# Shaping a minibinder for an Impact N-terminal domain

The target is an Impact N-terminal domain-containing protein from Nothophytophthora sp. Chile5, and the sequence shown may cover just one domain. The binder is a helical miniprotein of 76 residues.

Target sequence: MYANAQLDAAQLESETDEDAAETATFERLDAVEDFAADSQTLRPRVRTAQYVRDPEREEVLASLIFHGTTITDRKSTFQAHACPVTCVEDVRSFLALLLDDRKIERAIHNMLAYRIIGEFTVKDNDEDGEDGAGSKLSNLLELLKAENVAVVVTRWYGGIKLGPDRFKHINASARQALEDGSFLEASNLHHSRKKKNKR

Starting binder: QRRRRFSREERARRREEERERRREEEAKLAGEFMKLVLKNIQRALKKAKDKKEAEEAIKKYAKTLQKLAAILIKYQ

Structure prediction before any mutation:
Amino acid sequence: MYANAQLDAAQLESETDEDAAETATFERLDAVEDFAADSQTLRPRVRTAQYVRDPEREEVLASLIFHGTTITDRKSTFQAHACPVTCVEDVRSFLALLLDDRKIERAIHNMLAYRIIGEFTVKDNDEDGEDGAGSKLSNLLELLKAENVAVVVTRWYGGIKLGPDRFKHINASARQALEDGSFLEASNLHHSRKKKNKR
Amino acid sequence: QRRRRFSREERARRREEERERRREEEAKLAGEFMKLVLKNIQRALKKAKDKKEAEEAIKKYAKTLQKLAAILIKYQ
């Protein structure tokens, strides 16, 4: 037995140690993430509900949001949105502006990550019910060395589970928005340098 | 009567001070974001293959720059 549910990991006493590379064992039982995404922690409403709107900040940020292209697979649709940010208050305003759009607000997930460089690096994520997506987006921002940017990936669920493929689409949509919105230095785009316009 | 006049002047002064504070905060934010937008434009220009792509990159941010500049002008 094991798992946090009962002791999936504890029952197989050495599983966590030698199964560190068995993150792949998550694909079926961890498809619960798709189900949990339907349940209730669908968005950062708790954070937003406690946040007092800042109209001056929102006025500045409103025209800075970049909406990426969509990716559709088995009727699920993913779209990333990126915004330059200088502090956490900018991130909160960015989220509030996005959720004013009812189509985005009604999506099953609005997964957030941000990375702010100043005297100190401030970074965090909120997976909004898509287990594991927050850390993956945070890792992507670090890998791409994205600075002073927040990204939200919106997913509309199509009724068909995607399993691990959802993470590919989350990362692909976020990367595309960051690149197309010009949030990345060219030297930080190793695998996209062969893209449209080689150098 | 005199008390009433003093109180009215105090309320008007507080409202003007608050309005000025909000304008100053908005201008500060616009200045910070102007720097980030200019950096994004610089990145897009480095990616541009030809003159047309460079023009499209600048055009993409033109409305945003105009909005930020208008805010900064109001701070004057």

The site includes a target helix carrying E56, R57, V60 and L64, a patch around P84 and T86, and the stretch from E179 to E185. The binder meets it with two helices, the first supplying contacts from R22 to K47 and the second from K60 to I71. All structures and binding outcomes here come from prediction, and none has been measured.

1. What does R43Y do to the starting design, where binder R43 forms a salt bridge with target E185, hydrogen bonds to the backbone of F183 and rests along F183 to E185? Predicted binding is weaker, and the design has no reliable pose. Losing the charge could be responsible, as could fitting a rigid ring where a flexible chain lay.

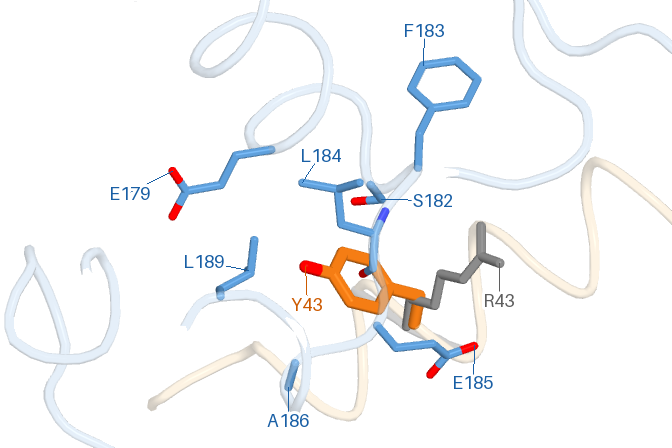
R43Y, overlaid on the earlier pose near target F183, L184 and E185, with the old side chain gray, the new one orange and target residues blue. Here and below, any dashes link polar atoms that lie close in one sampled model; the text goes by what most predictions agree on, which may be fewer bonds.

2. Can the smaller, more polar ring of R43H take over those contacts with target F183 to E185? The predicted effect is negative, again without a dependable pose. Histidine can form hydrogen bonds, but it is mostly uncharged at neutral pH, and its ring may sit poorly against this loop.

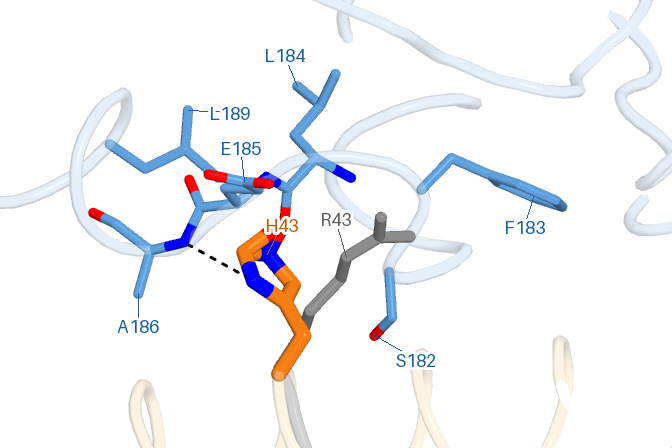
R43H beside target S182, F183, L184 and E185.

3. How does L36F/Y61Q/L68A fare, given that binder L36 lies against target P84 and N148, Y61 hydrogen bonds to the backbone of G181, and L68 grazes V60? It is expected to reduce affinity, and the binder's placement becomes uncertain. Both helices change at once, so no single replacement can be blamed.

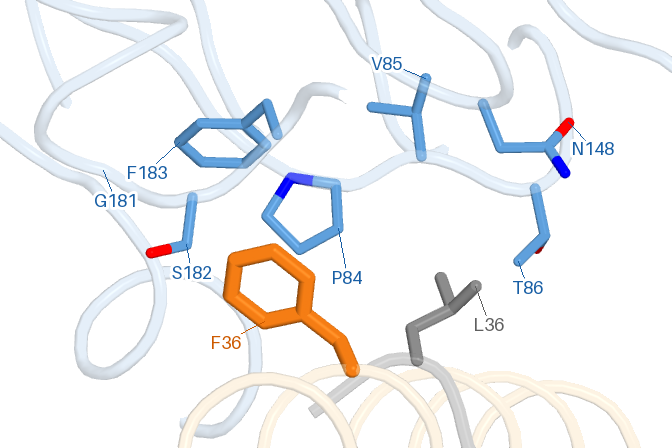
L36F near target P84, T86 and N148.

4. What follows from R43F/T64L, which replaces the binder arginine paired with target E185 and the threonine that touches L64 and hydrogen bonds to the backbone of S63? Predicted binding weakens, and no convincing pose emerges. Neither new side chain can form hydrogen bonds, a possible cost at either position.

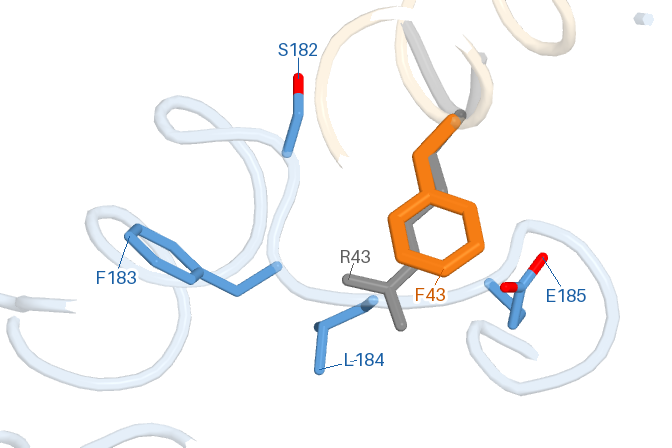
R43F, overlaid on the earlier pose beside target S182 to E185.

5. Does K67M/L68Y change much, when binder K67 only brushes target E59 and S63, and L68 only brushes V60? The predicted effect is negative, with no trustworthy pose. Such faint contacts do not explain the result, although losing a positive charge near E59 or adding a bulky ring might matter. The starting design remains the best design so far.

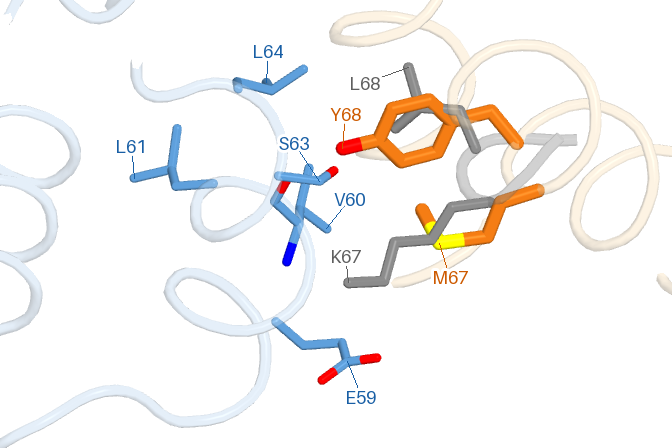
K67M/L68Y, overlaid on the earlier pose near target E59, V60, S63 and L64.

6. What happens with F33I, where the binder's phenylalanine spans target V60, L61, L64, P84, T86 and D90? It is expected to enhance affinity, and this becomes the best design so far. I33 keeps V60, L61, L64 and T86 while giving up P84 and D90. A compact hydrophobic side chain may seat more comfortably here, even though it touches less of the target.

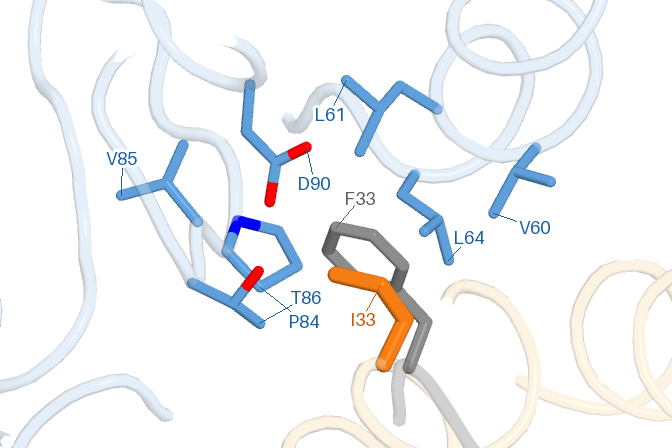
F33I among target V60, L61, L64, P84, T86 and D90.

7. With I33 in place, what does A44R do at a binder position that just skims target S182? Predicted binding is much weaker, and the pose is no longer reliable. Although the acidic E179 and D180 are nearby, there may be too little room for arginine.

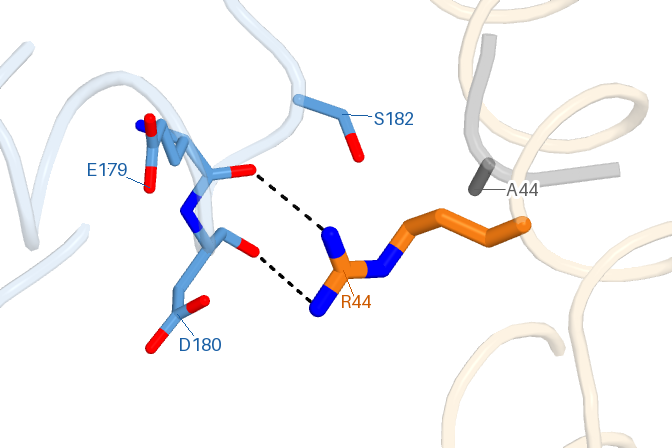
A44R near target E179, D180 and S182.

8. How does R43F behave alone, now that binder R43 lies along target S182 to E185, hydrogen bonds to the backbones of S182 and F183, and pairs with E185? The predicted effect is strongly negative, and the binder finds no credible pose. Tyrosine, histidine and phenylalanine have all fared poorly, suggesting that rings are a bad match for this stretch of polar backbone.

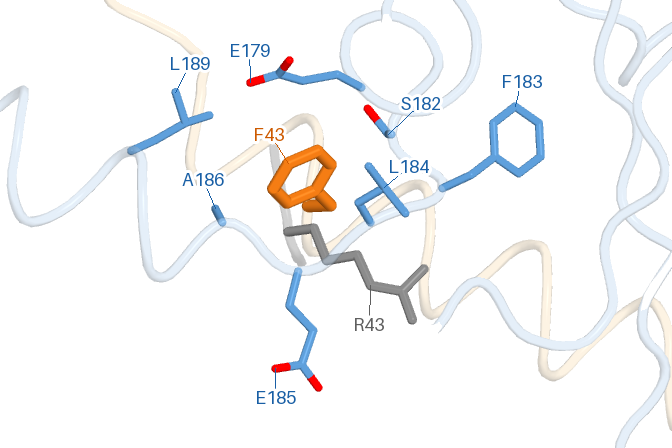
R43F beside target S182, F183, L184 and E185.

9. What about N40M/T64L, replacing the binder asparagine against target S182 and the threonine that touches L64 and hydrogen bonds to the backbone of S63? Predicted binding is essentially unchanged, so the pair is not kept. M40 reaches P84 and F183, and the new leucine still meets target L64 but without the bond to S63. Binder I33 also loses T86, and R43 loses its bond to F183. Gains and losses may roughly cancel.

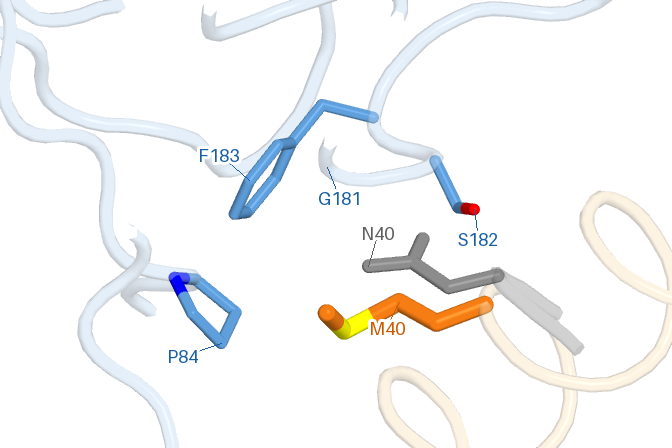
N40M near target P84, G181, S182 and F183.

10. Does N40Q, which lengthens the binder amide resting on target S182 by one carbon, make a difference? Predicted binding is stronger, and Q40 joins I33 in the best design so far. It hydrogen bonds to the backbone of G181 and lies against S182 and F183, although R43 loses its bond to F183. The extra length probably brings the polar tip within reach of a backbone partner.

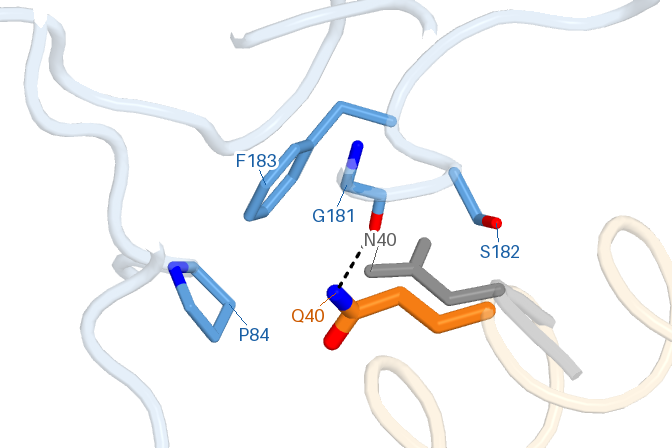
N40Q beside target G181, S182 and F183.

11. What comes of Q1F/T64Q, where binder Q1 has no lasting target contact and T64 hydrogen bonds to target S63 while touching L64? The predicted effect is positive, and both replacements are carried forward. Q64 bonds to the backbone of S63 and stays against L64. Elsewhere, binder Y61 gains a hydrogen bond to S182, and I71 settles against E59 and V60. F1 makes no steady contact, so a better-seated second helix is a plausible explanation, but the replacements are not tested separately.

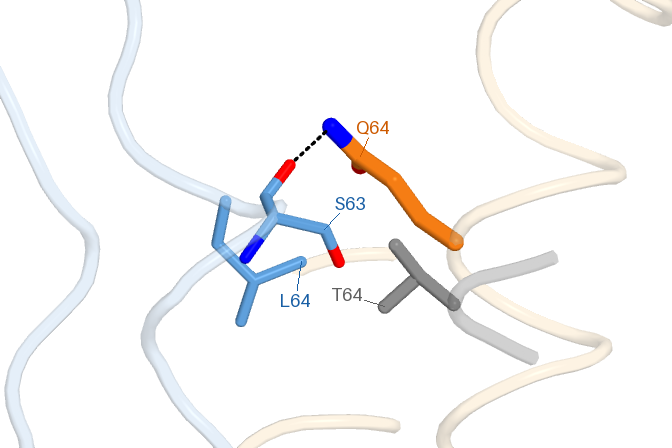
T64Q beside target S63 and L64.

12. How does E26D affect a binder glutamate that rests on target E56 and V60, close to the like charge of E59? It is expected to reduce affinity. D26 still touches E56 but now brings its charge close to that residue, and it no longer reaches V60. Binder V37 gains contact with L64, yet the shorter side chain appears to sacrifice packing without escaping repulsion.

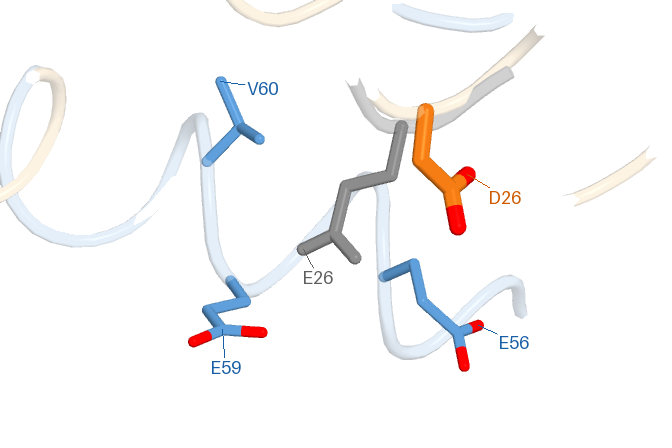
E26D near target E56, E59 and V60.

13. Can Q40T stand in for the binder glutamine that hydrogen bonds to the backbone of target G181 and touches S182 and F183? Predicted binding is far weaker. T40 touches only S182, while binder Y61 loses its bond to S182 and K67 loses its hold on E59. V37 meets L64 and R43 regains its bond to F183, evidently without compensating. Threonine is probably too short, and its branched shape is also less favorable in a helix.

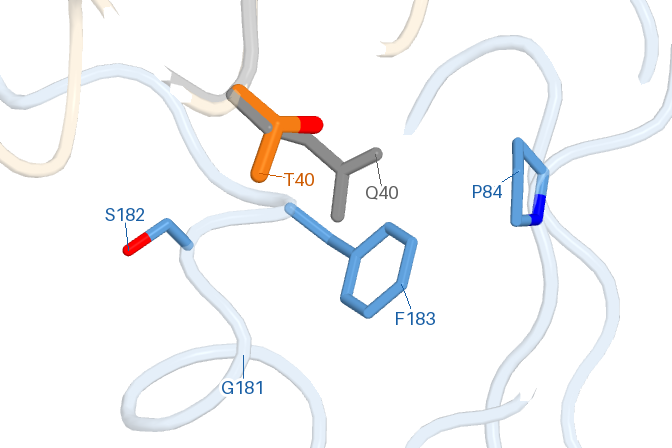
Q40T beside target G181, S182 and F183.

14. What does E26S/E32L/Q40N do, when binder E26 rests on target E56 and V60, E32 grazes T86, and Q40 engages G181 to F183? The predicted effect is strongly negative. The pose shifts: S26 only skims R57, L32 lies against P84 and N148, and N40 hydrogen bonds to S182. Binder K28, L29 and I33 gain contacts, but R22 loses its salt bridge with E56, and L29 leaves R57 and V60. Shortening positions 26 and 40 may loosen the first helix, though the cost cannot be divided among the replacements.

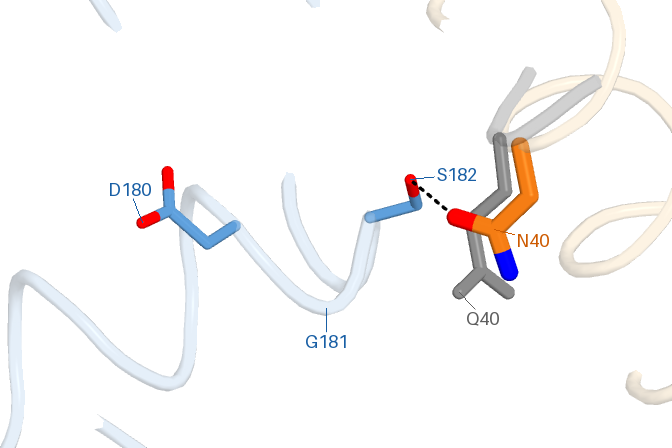
Q40N near target D180, G181 and S182, with the old binder overlaid on the new pose.

15. What of E26M, which puts methionine in place of the binder glutamate touching target E56 and V60 near E59? It is expected to enhance affinity, and it enters the best design so far. M26 lies against E56 and R57. Binder E25 gains a salt bridge with R57, although R22 now approaches that same positive charge, and K67 trades E59 for S63. Methionine likely helps by keeping a long side chain for packing while removing a negative charge from an acidic neighborhood.

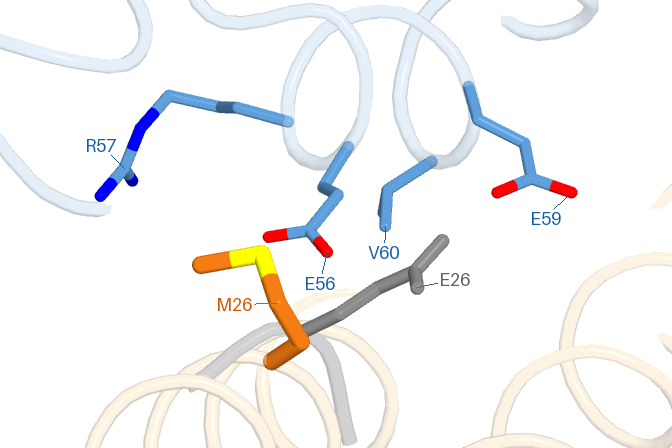
E26M near target E56, R57, E59 and V60.

16. How does R22K/A30I/R43N fare? Binder R22 pairs with target D54 and E56 but sits near R57, A30 grazes V60, and R43 bonds to the backbone of S182 and lies along the loop to its partner E185. Predicted binding is stronger, and all three replacements are kept. K22 retains the D54 salt bridge and touches E56, while I30 rests on V60. N43 keeps the S182 bond and contacts with S182, L184 and E185. Binder Y61 gains packing against S182, but I33 leaves V60 and L61, and E25 nears the like charge of D54. No single replacement can take the credit, but the E185 salt bridge appears dispensable in this setting.

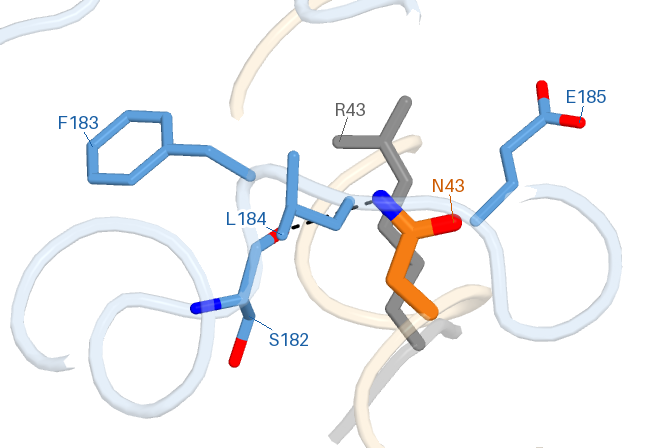
R43N beside target S182, F183, L184 and E185.

17. What happens with N43S, shortening the binder asparagine that hydrogen bonds to the backbone of target S182 and touches L184 and E185? Predicted binding stays about the same, so N43 is retained. S43 bonds to the backbone of L184 instead, while binder K47 loses its salt bridge with D180 and Y61 its packing against S182. This loop seems to accept different polar side chains that can reach its backbone.

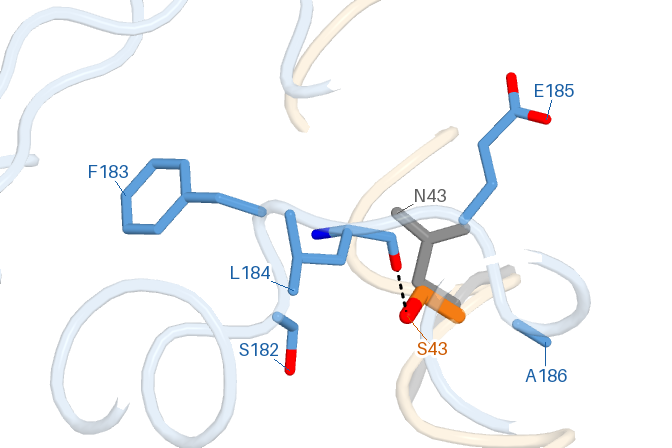
N43S near target S182, L184 and E185.

The best design overall is design 16, which carries Q1F/R22K/M26 in its first stretch, with M26 arising from E26M, followed by A30I/F33I/N40Q/R43N/T64Q. Its predicted binding is much stronger than that of the starting design, and its interface is modelled with confidence.

Final binder: FRRRRFSREERARRREEERERKREEMAKLIGEIMKLVLKQIQNALKKAKDKKEAEEAIKKYAKQLQKLAAILIKYQ

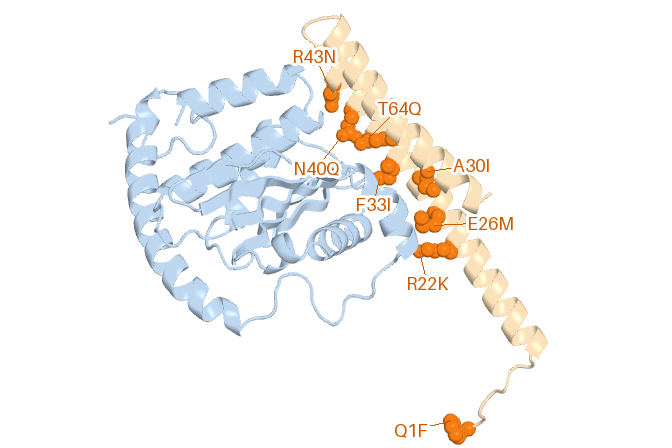
The final complex, with the target pale blue, the binder pale orange and side chains that differ from the start shown as orange spheres.

Around the target's E56 to L64 helix, the predictions favor nonpolar packing bordered by complementary charges. Binder M26 rests on E56, L29 and I30 on V60, L68 on L64, and I71 on E59 and V60. Binder K22, E25 and K74 pair with target D54, R57 and E59 respectively, and Y75 hydrogen bonds to E56. A long, uncharged side chain is preferred at binder position 26, and glutamine is accommodated at 64. Near target P84 and T86, the favored design keeps L36 and uses isoleucine rather than phenylalanine at 33.

Along target E179 to E185, the predictions favor hydrogen bonds to the backbone. Binder position 40 does best with the reach and polar tip of glutamine, while 43 accepts arginine, asparagine or serine, with K47 and Y61 adding bonds nearby. The choices they disfavor are rings at binder position 43, arginine at 44, an acidic residue at 26 and a short side chain at 40.